Designing a nanobody against ribosomal protein uS10

A methionine projects from a helix of bacterial uS10, a protein of the small ribosomal subunit, beside a strand that runs to the end of the chain. This helix and strand form the site for a nanobody. All structures and binding effects described here come from prediction rather than measurement.

Target sequence: MSQKIRIKLKSYDHNLVDRTAEKIVKTVKPTGAVVSGPIPLPTHKKHFTVLKSPHVNKKAREQFELSSFKRLLDIFCATNANKTVDALMKLELPSGVEVEIKV

Starting nanobody: QVQLVESGGGLVQAGDSLRLSCAASGLTFSRSTMGWFRQAPGREREFVASITFTGSPIYGTDSVKGRFAISRDNAKNTMYLQMNSLKPEDTAVYYCAASTDLRLWKRADYWGQGTQVTVSS

Predicted complex (target, then binder):
């Protein structure tokens, strides 16, 4: 029975999340695993407003937008996941990417 | 409801061995990463060892790696920590932990109540 490992990546830096996904793919493919993805998941956008309060009580506002980029990878291991798991556990991942590695 | 129950702790002398057990229920044991943390009085809880669903062990420090061995028995839903060549510095409460993430030191979802290990000089 095959084993599936699901990896979710999240970062505020879309270049970093894509490079991290590519690094994972390059690390696991030589172990004989089949990789599905990286699949972009919906971008979460957060808006916030900064009020400018001039001394004479006139209000002005500025709006800022913060985007969180997500990617999904599915890794399929045929009969023996040992090599793939070992490779993933040795991989150095950047601190700017939130990574979940679930079975 | 997930339960993790530790056993096997106690008072021993330096150089002795102990084997800790963690019996798990209420989770899919064969797909869970299992492991151990410890906390000595006045210190932060530290990662000791974990074992993935494939049976691959990870140890927190080189000192532990040379003396401790983690294993699992999926048929019994039980994880073990064999502790050899115990030192007074190993004195702590040892906690069983479980996670659905491969990296237990990043995310532990479930915790046991702990078992005391005391190593005298």

Numbering is sequential along each chain, not by an antibody scheme. Initially, the binder's CDR2 loop lies mainly against the helix, which carries target Met89, while CDR3 follows the strand. Every mutation is in the binder, and each trial is compared with the parent, the best design so far.

Trial 1. In the presence of Thr54→Gln in CDR2 and Arg103→His in CDR3, predicted binding is greatly diminished. Thr54 rests against target Ala81, Asn82 and Val85, while Arg103 touches target Met89, Val99 and Ile101 and hydrogen-bonds to the Val99 backbone. The variant has no reliable placement, and either mutation could be responsible.

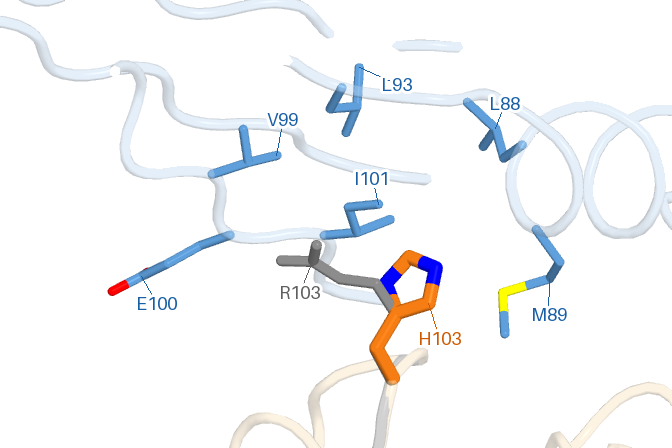
Arg103→His, laid onto the parent's pose near target Met89, Val99 and Ile101, with the old side chain gray, the new one orange and target residues blue. Only one of the repeated predictions is pictured each time, with dashes for its possible hydrogen bonds; the description keeps to bonds found in a majority of the models.

Trial 2. CDR3 receives Asp101→Ala, and the predicted outcome is a steep decline. Asp101 lies against target Ile101 and hydrogen-bonds to its backbone. The alanine variant cannot be positioned with confidence, suggesting that the carboxylate helps anchor the loop to the strand.

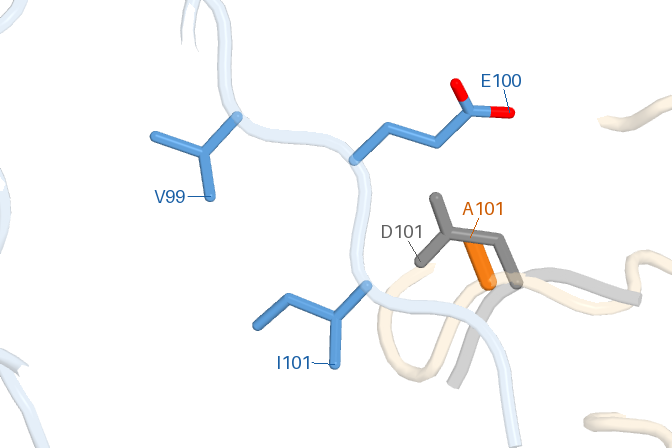
Asp101→Ala beside target Val99, Glu100 and Ile101.

Trial 3. Arg31→Lys in CDR1 leaves predicted binding essentially unchanged. Arginine only grazes target Val103; lysine sits more fully against it and keeps the positive charge, with no evident gain. The starting design remains the parent.

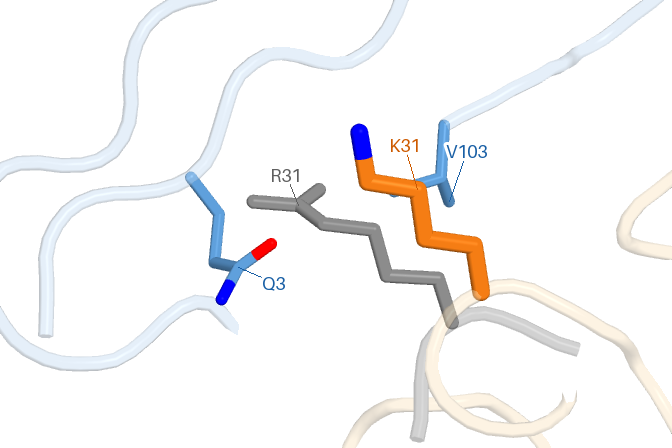
Arg31→Lys near target Gln3 and Val103.

Trial 4. With Thr100→Ile and Arg107→Tyr in CDR3, modelled binding appears much weaker. Thr100 brushes target Ile101, Lys102 and Val103, and Arg107 forms a salt bridge with target Glu100, close to the like-charged Lys102. No dependable complex emerges, and the two effects cannot be separated.

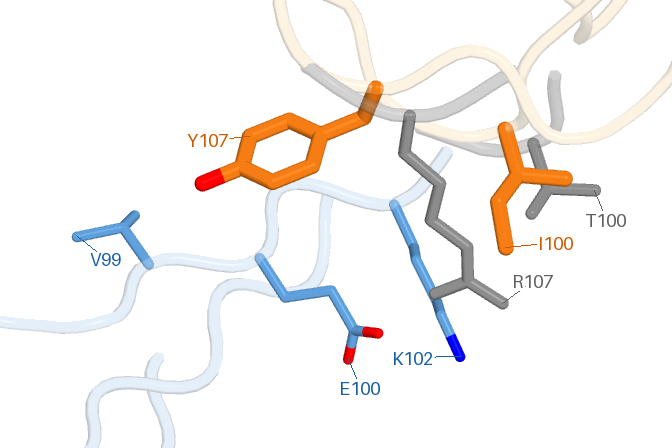
Thr100→Ile and Arg107→Tyr with target Val99, Glu100 and Lys102.

Trial 5. The next mutation is Arg107→Leu, for which a large decline is predicted. Leucine can neither pair with target Glu100 nor donate a side-chain hydrogen bond, and the binder's position becomes uncertain. This acidic spot probably needs a polar partner.

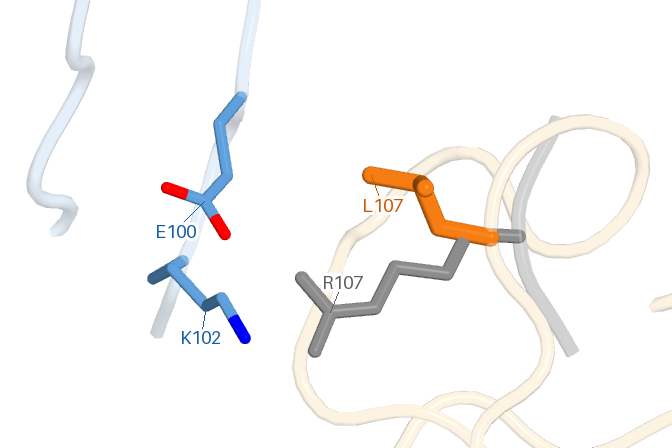
Arg107→Leu near target Glu100 and Lys102.

Trial 6. Arg103→Tyr sharply weakens predicted binding. A rigid ring replaces the flexible chain that reaches across target Met89 and Ile101 to the Val99 backbone. It may fit poorly between helix and strand, though the model is too uncertain to show how.

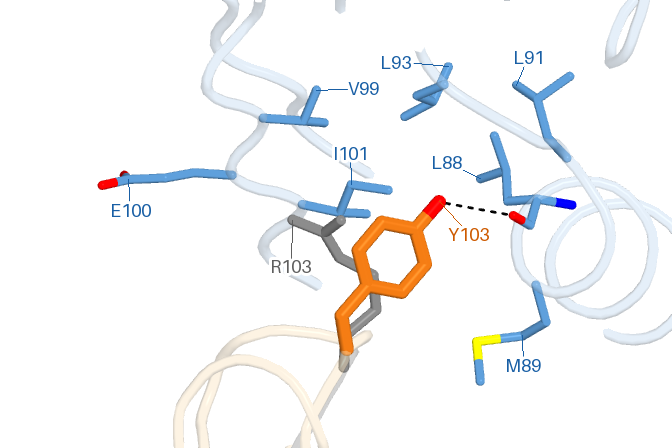
Arg103→Tyr among target Leu88, Met89, Val99 and Ile101.

Trial 7. With Ser56→Tyr in CDR2, predicted binding is greatly enhanced. Serine's hydrogen bond to target Asp86 gives way to a ring lying across target Asp86, Met89 and Lys90. Binder Thr52 and Leu102 also gain contact with Met89, while Arg103 loses it. Covering this stretch of helix seems worth more than the lost hydrogen bond. This variant becomes the parent.

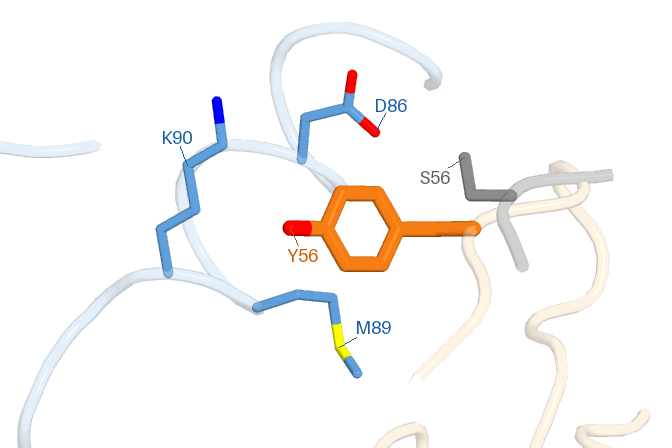
Ser56→Tyr against target Asp86, Met89 and Lys90.

Trial 8. Arg31→Lys is made in the new parent, and the computed outcome is no appreciable change. Arginine's glancing contacts with target Gln3 and Val103 become a fuller contact with Val103 alone. Either basic residue appears adequate here, and Arg31 stays.

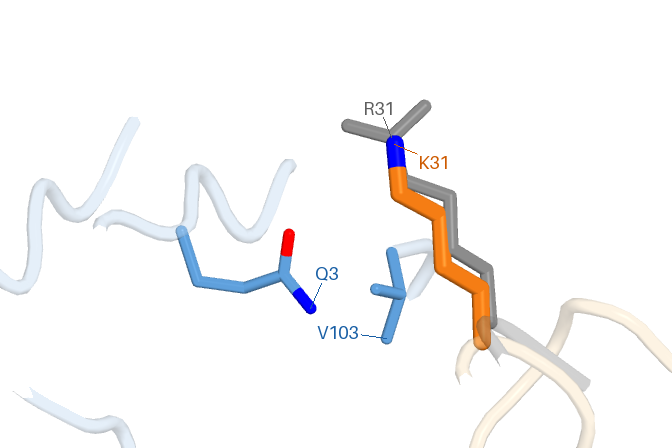
Arg31→Lys beside target Gln3 and Val103.

Trial 9. Thr54→Ile together with Leu102→Phe in CDR3 severely weakens modelled binding. Thr54 meets target Ala81, Asn82 and Val85. Leu102 nestles among target Val85, Met89, Ile101 and Val103, and pairs backbone to backbone with Ile101. Both replacements add bulk, so crowding at either is plausible, but no trustworthy structure results.

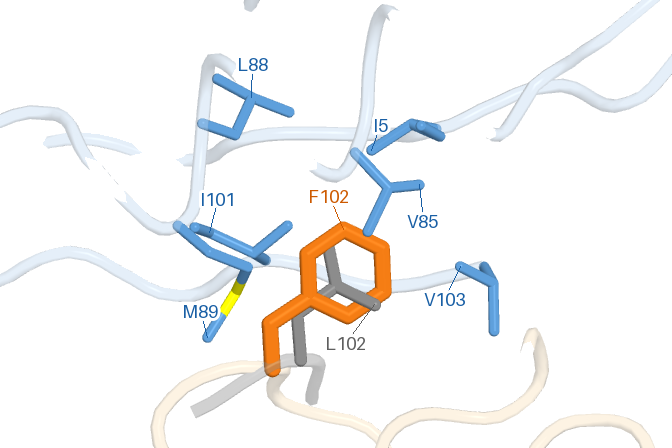
Leu102→Phe among target Val85, Leu88, Met89, Ile101 and Val103.

Trial 10. When Arg103→Tyr is made alongside Tyr56, predicted binding is diminished. Tyrosine hydrogen-bonds to the target Leu88 backbone and touches target Met89, Leu93 and Ile101, but gives up arginine's contacts with Val99. Binder Thr100 gains a hydrogen bond to target Lys102, while binder Phe53 loses touch with target Gln3. The ring may be accommodated only at the expense of fit elsewhere.

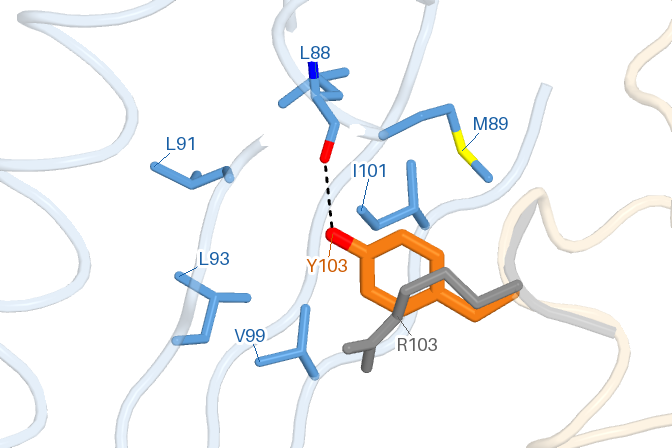
Arg103→Tyr near target Leu88, Met89, Leu93 and Ile101.

Trial 11. Arg107→Tyr is made alone, with about no change in predicted binding. The salt bridge disappears, but tyrosine rests on target Glu100 and hydrogen-bonds to target Glu98 and the Val99 backbone. These contacts apparently compensate, so a positive charge is dispensable in this parent. Arg107 is retained.

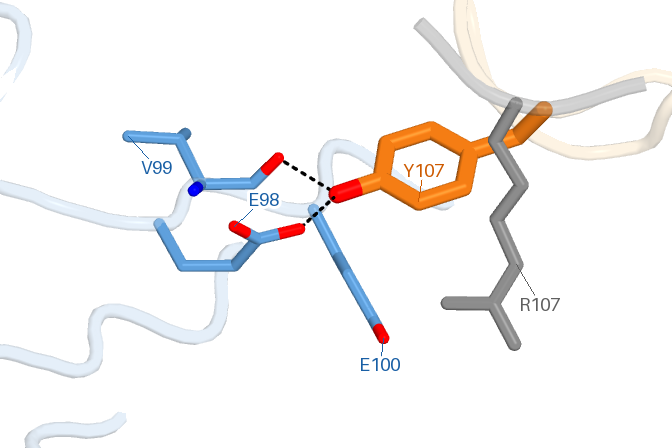
Arg107→Tyr with target Glu98, Val99 and Glu100.

Trial 12. Ile58→Lys in CDR2 and Arg103→Leu together strengthen predicted binding. Lys58 touches target Met89, as isoleucine does. Leu103 keeps the contacts with target Val99 and Ile101 without arginine's hydrogen bond. Binder Thr100 gains a hydrogen bond to target Lys102, and binder Leu102 draws away from Met89. Leucine plausibly suits its nonpolar neighbours, but neither mutation can be credited alone. Both carry forward.

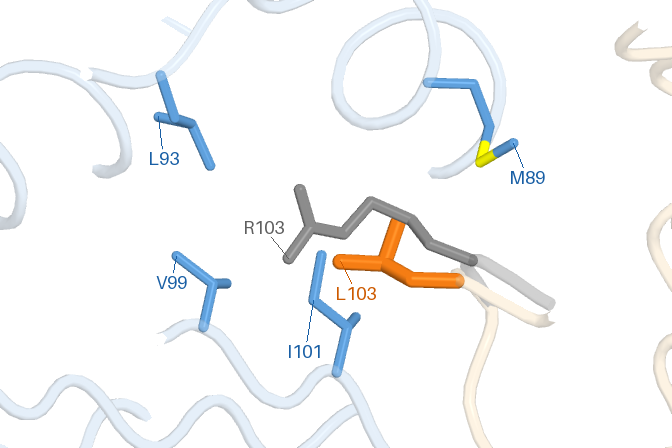
Arg103→Leu near target Met89, Leu93, Val99 and Ile101.

Trial 13. In the presence of Thr52→Lys in CDR2 and Leu102→Ile, computed binding falls steeply, with no convincing placement. Thr52 sits against target Val85 and Met89, an awkward setting for a long charged chain. Isoleucine branches nearer the backbone, which could disturb Leu102's pairing with target Ile101. Either might explain the loss.

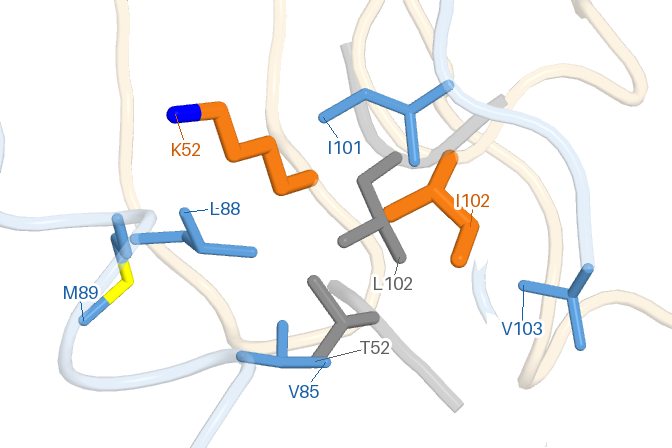
Thr52→Lys and Leu102→Ile around target Val85, Met89 and Ile101.

Trial 14. The charge is reversed by Arg107→Glu, and a large decline is predicted. The salt bridge with target Glu100 is lost, and glutamate makes no lasting contact, probably because target Glu98 and Glu100 repel it. New contacts from binder Asp101 to target Lys102 and from binder Lys106 to the target Val99 backbone do not compensate.

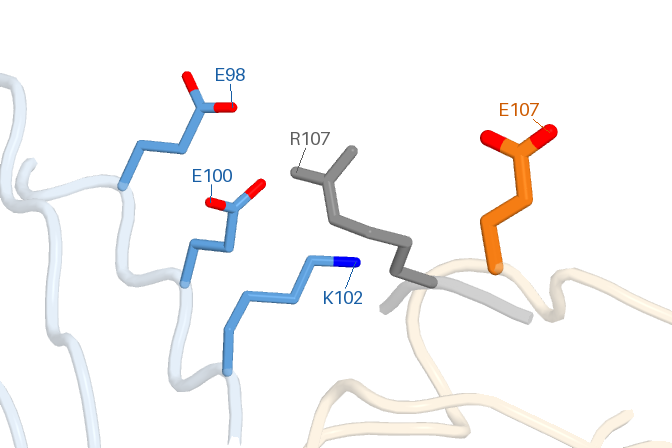
Arg107→Glu near target Glu98, Glu100 and Lys102.

Trial 15. Thr100→Tyr strengthens modelled binding. The backbone hydrogen bond with target Val103 persists, while the bond to target Lys102 is lost. Binder Asp101 now touches Lys102, and binder Arg107 is no longer near that like charge. The ring's own contacts do not explain the gain, which may be indirect. Tyr100 joins the parent.

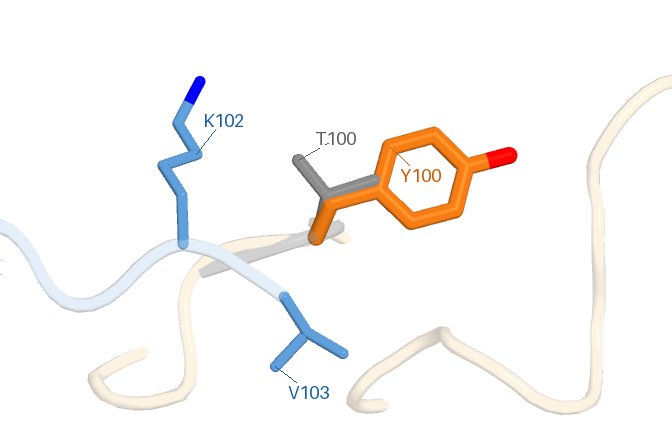
Thr100→Tyr beside target Lys102 and Val103.

Trial 16. With the reversions Tyr56→Ser and Tyr100→Thr, predicted binding is much diminished. Hydrogen bonds return from Ser56 to target Asp86 and from Thr100 to target Lys102, but the ring covering target Met89 and Lys90 is gone. The loss agrees with the separate gains from each tyrosine in trials 7 and 15.

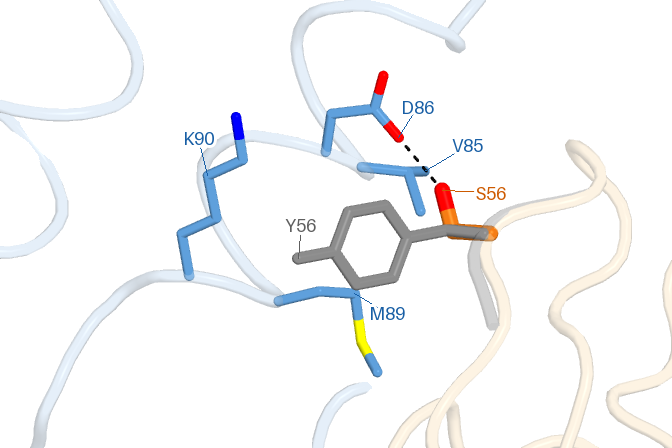
Tyr56→Ser near target Val85, Asp86, Met89 and Lys90.

Trial 17. The binder receives Leu102→Tyr, and the predicted outcome is a severe decline, leaving its position unresolved. Leucine fits among target Val85, Ile101 and Val103. A larger ring with a polar tip probably suits this hydrophobic pocket poorly and may disrupt the backbone pairing with Ile101.

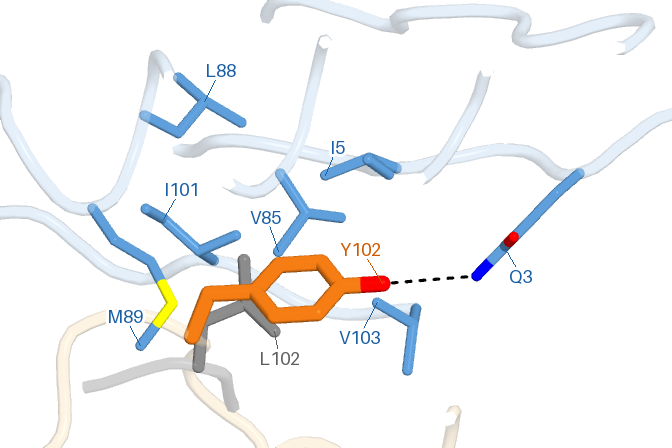
Leu102→Tyr among target Val85, Leu88, Ile101 and Val103.

The best design comes from trial 15 and carries Ser56→Tyr, Ile58→Lys, Thr100→Tyr and Arg103→Leu. It is predicted to bind far better than the start, with a confidently modelled interface.

Final nanobody: QVQLVESGGGLVQAGDSLRLSCAASGLTFSRSTMGWFRQAPGREREFVASITFTGYPKYGTDSVKGRFAISRDNAKNTMYLQMNSLKPEDTAVYYCAASYDLLLWKRADYWGQGTQVTVSS

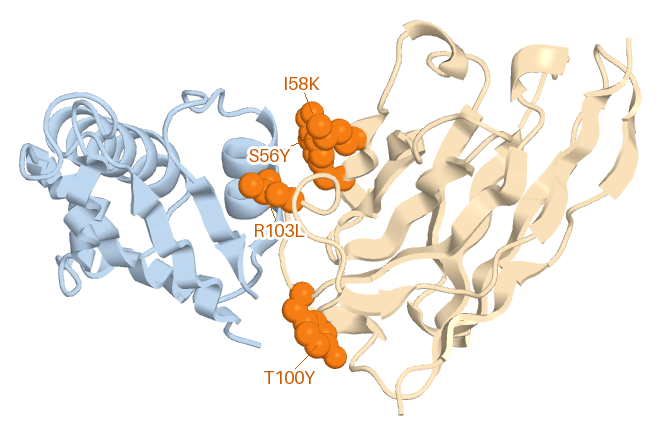
The final complex, with the target pale blue, the binder pale orange and side chains that differ from the start as orange spheres.

On the target's helix, the predictions favor broad coverage around Val85 and Met89, above all by binder Tyr56. Binder Thr52, Phe53, Thr54 and Trp105 complete this surface, though none is tested alone. Lys58 accompanies a gain but shows no contact in the final model.

Along the target's strand, they favor backbone hydrogen bonds from binder Tyr100, Asp101 and Leu102 to the main chain of target Ile101 and Val103, with leucines at binder positions 102 and 103 meeting the nonpolar side chains. Binder position 107 appears to need a hydrogen-bond donor: tyrosine can serve, and arginine ends up forming salt bridges with target Glu98 and Glu100.

The predictions argue against alanine at binder position 101, tyrosine at 102 or 103, and leucine or glutamate at 107. Other replacements at 102 and larger residues at 52 or 54 also merit caution, although they fare poorly only in paired mutations.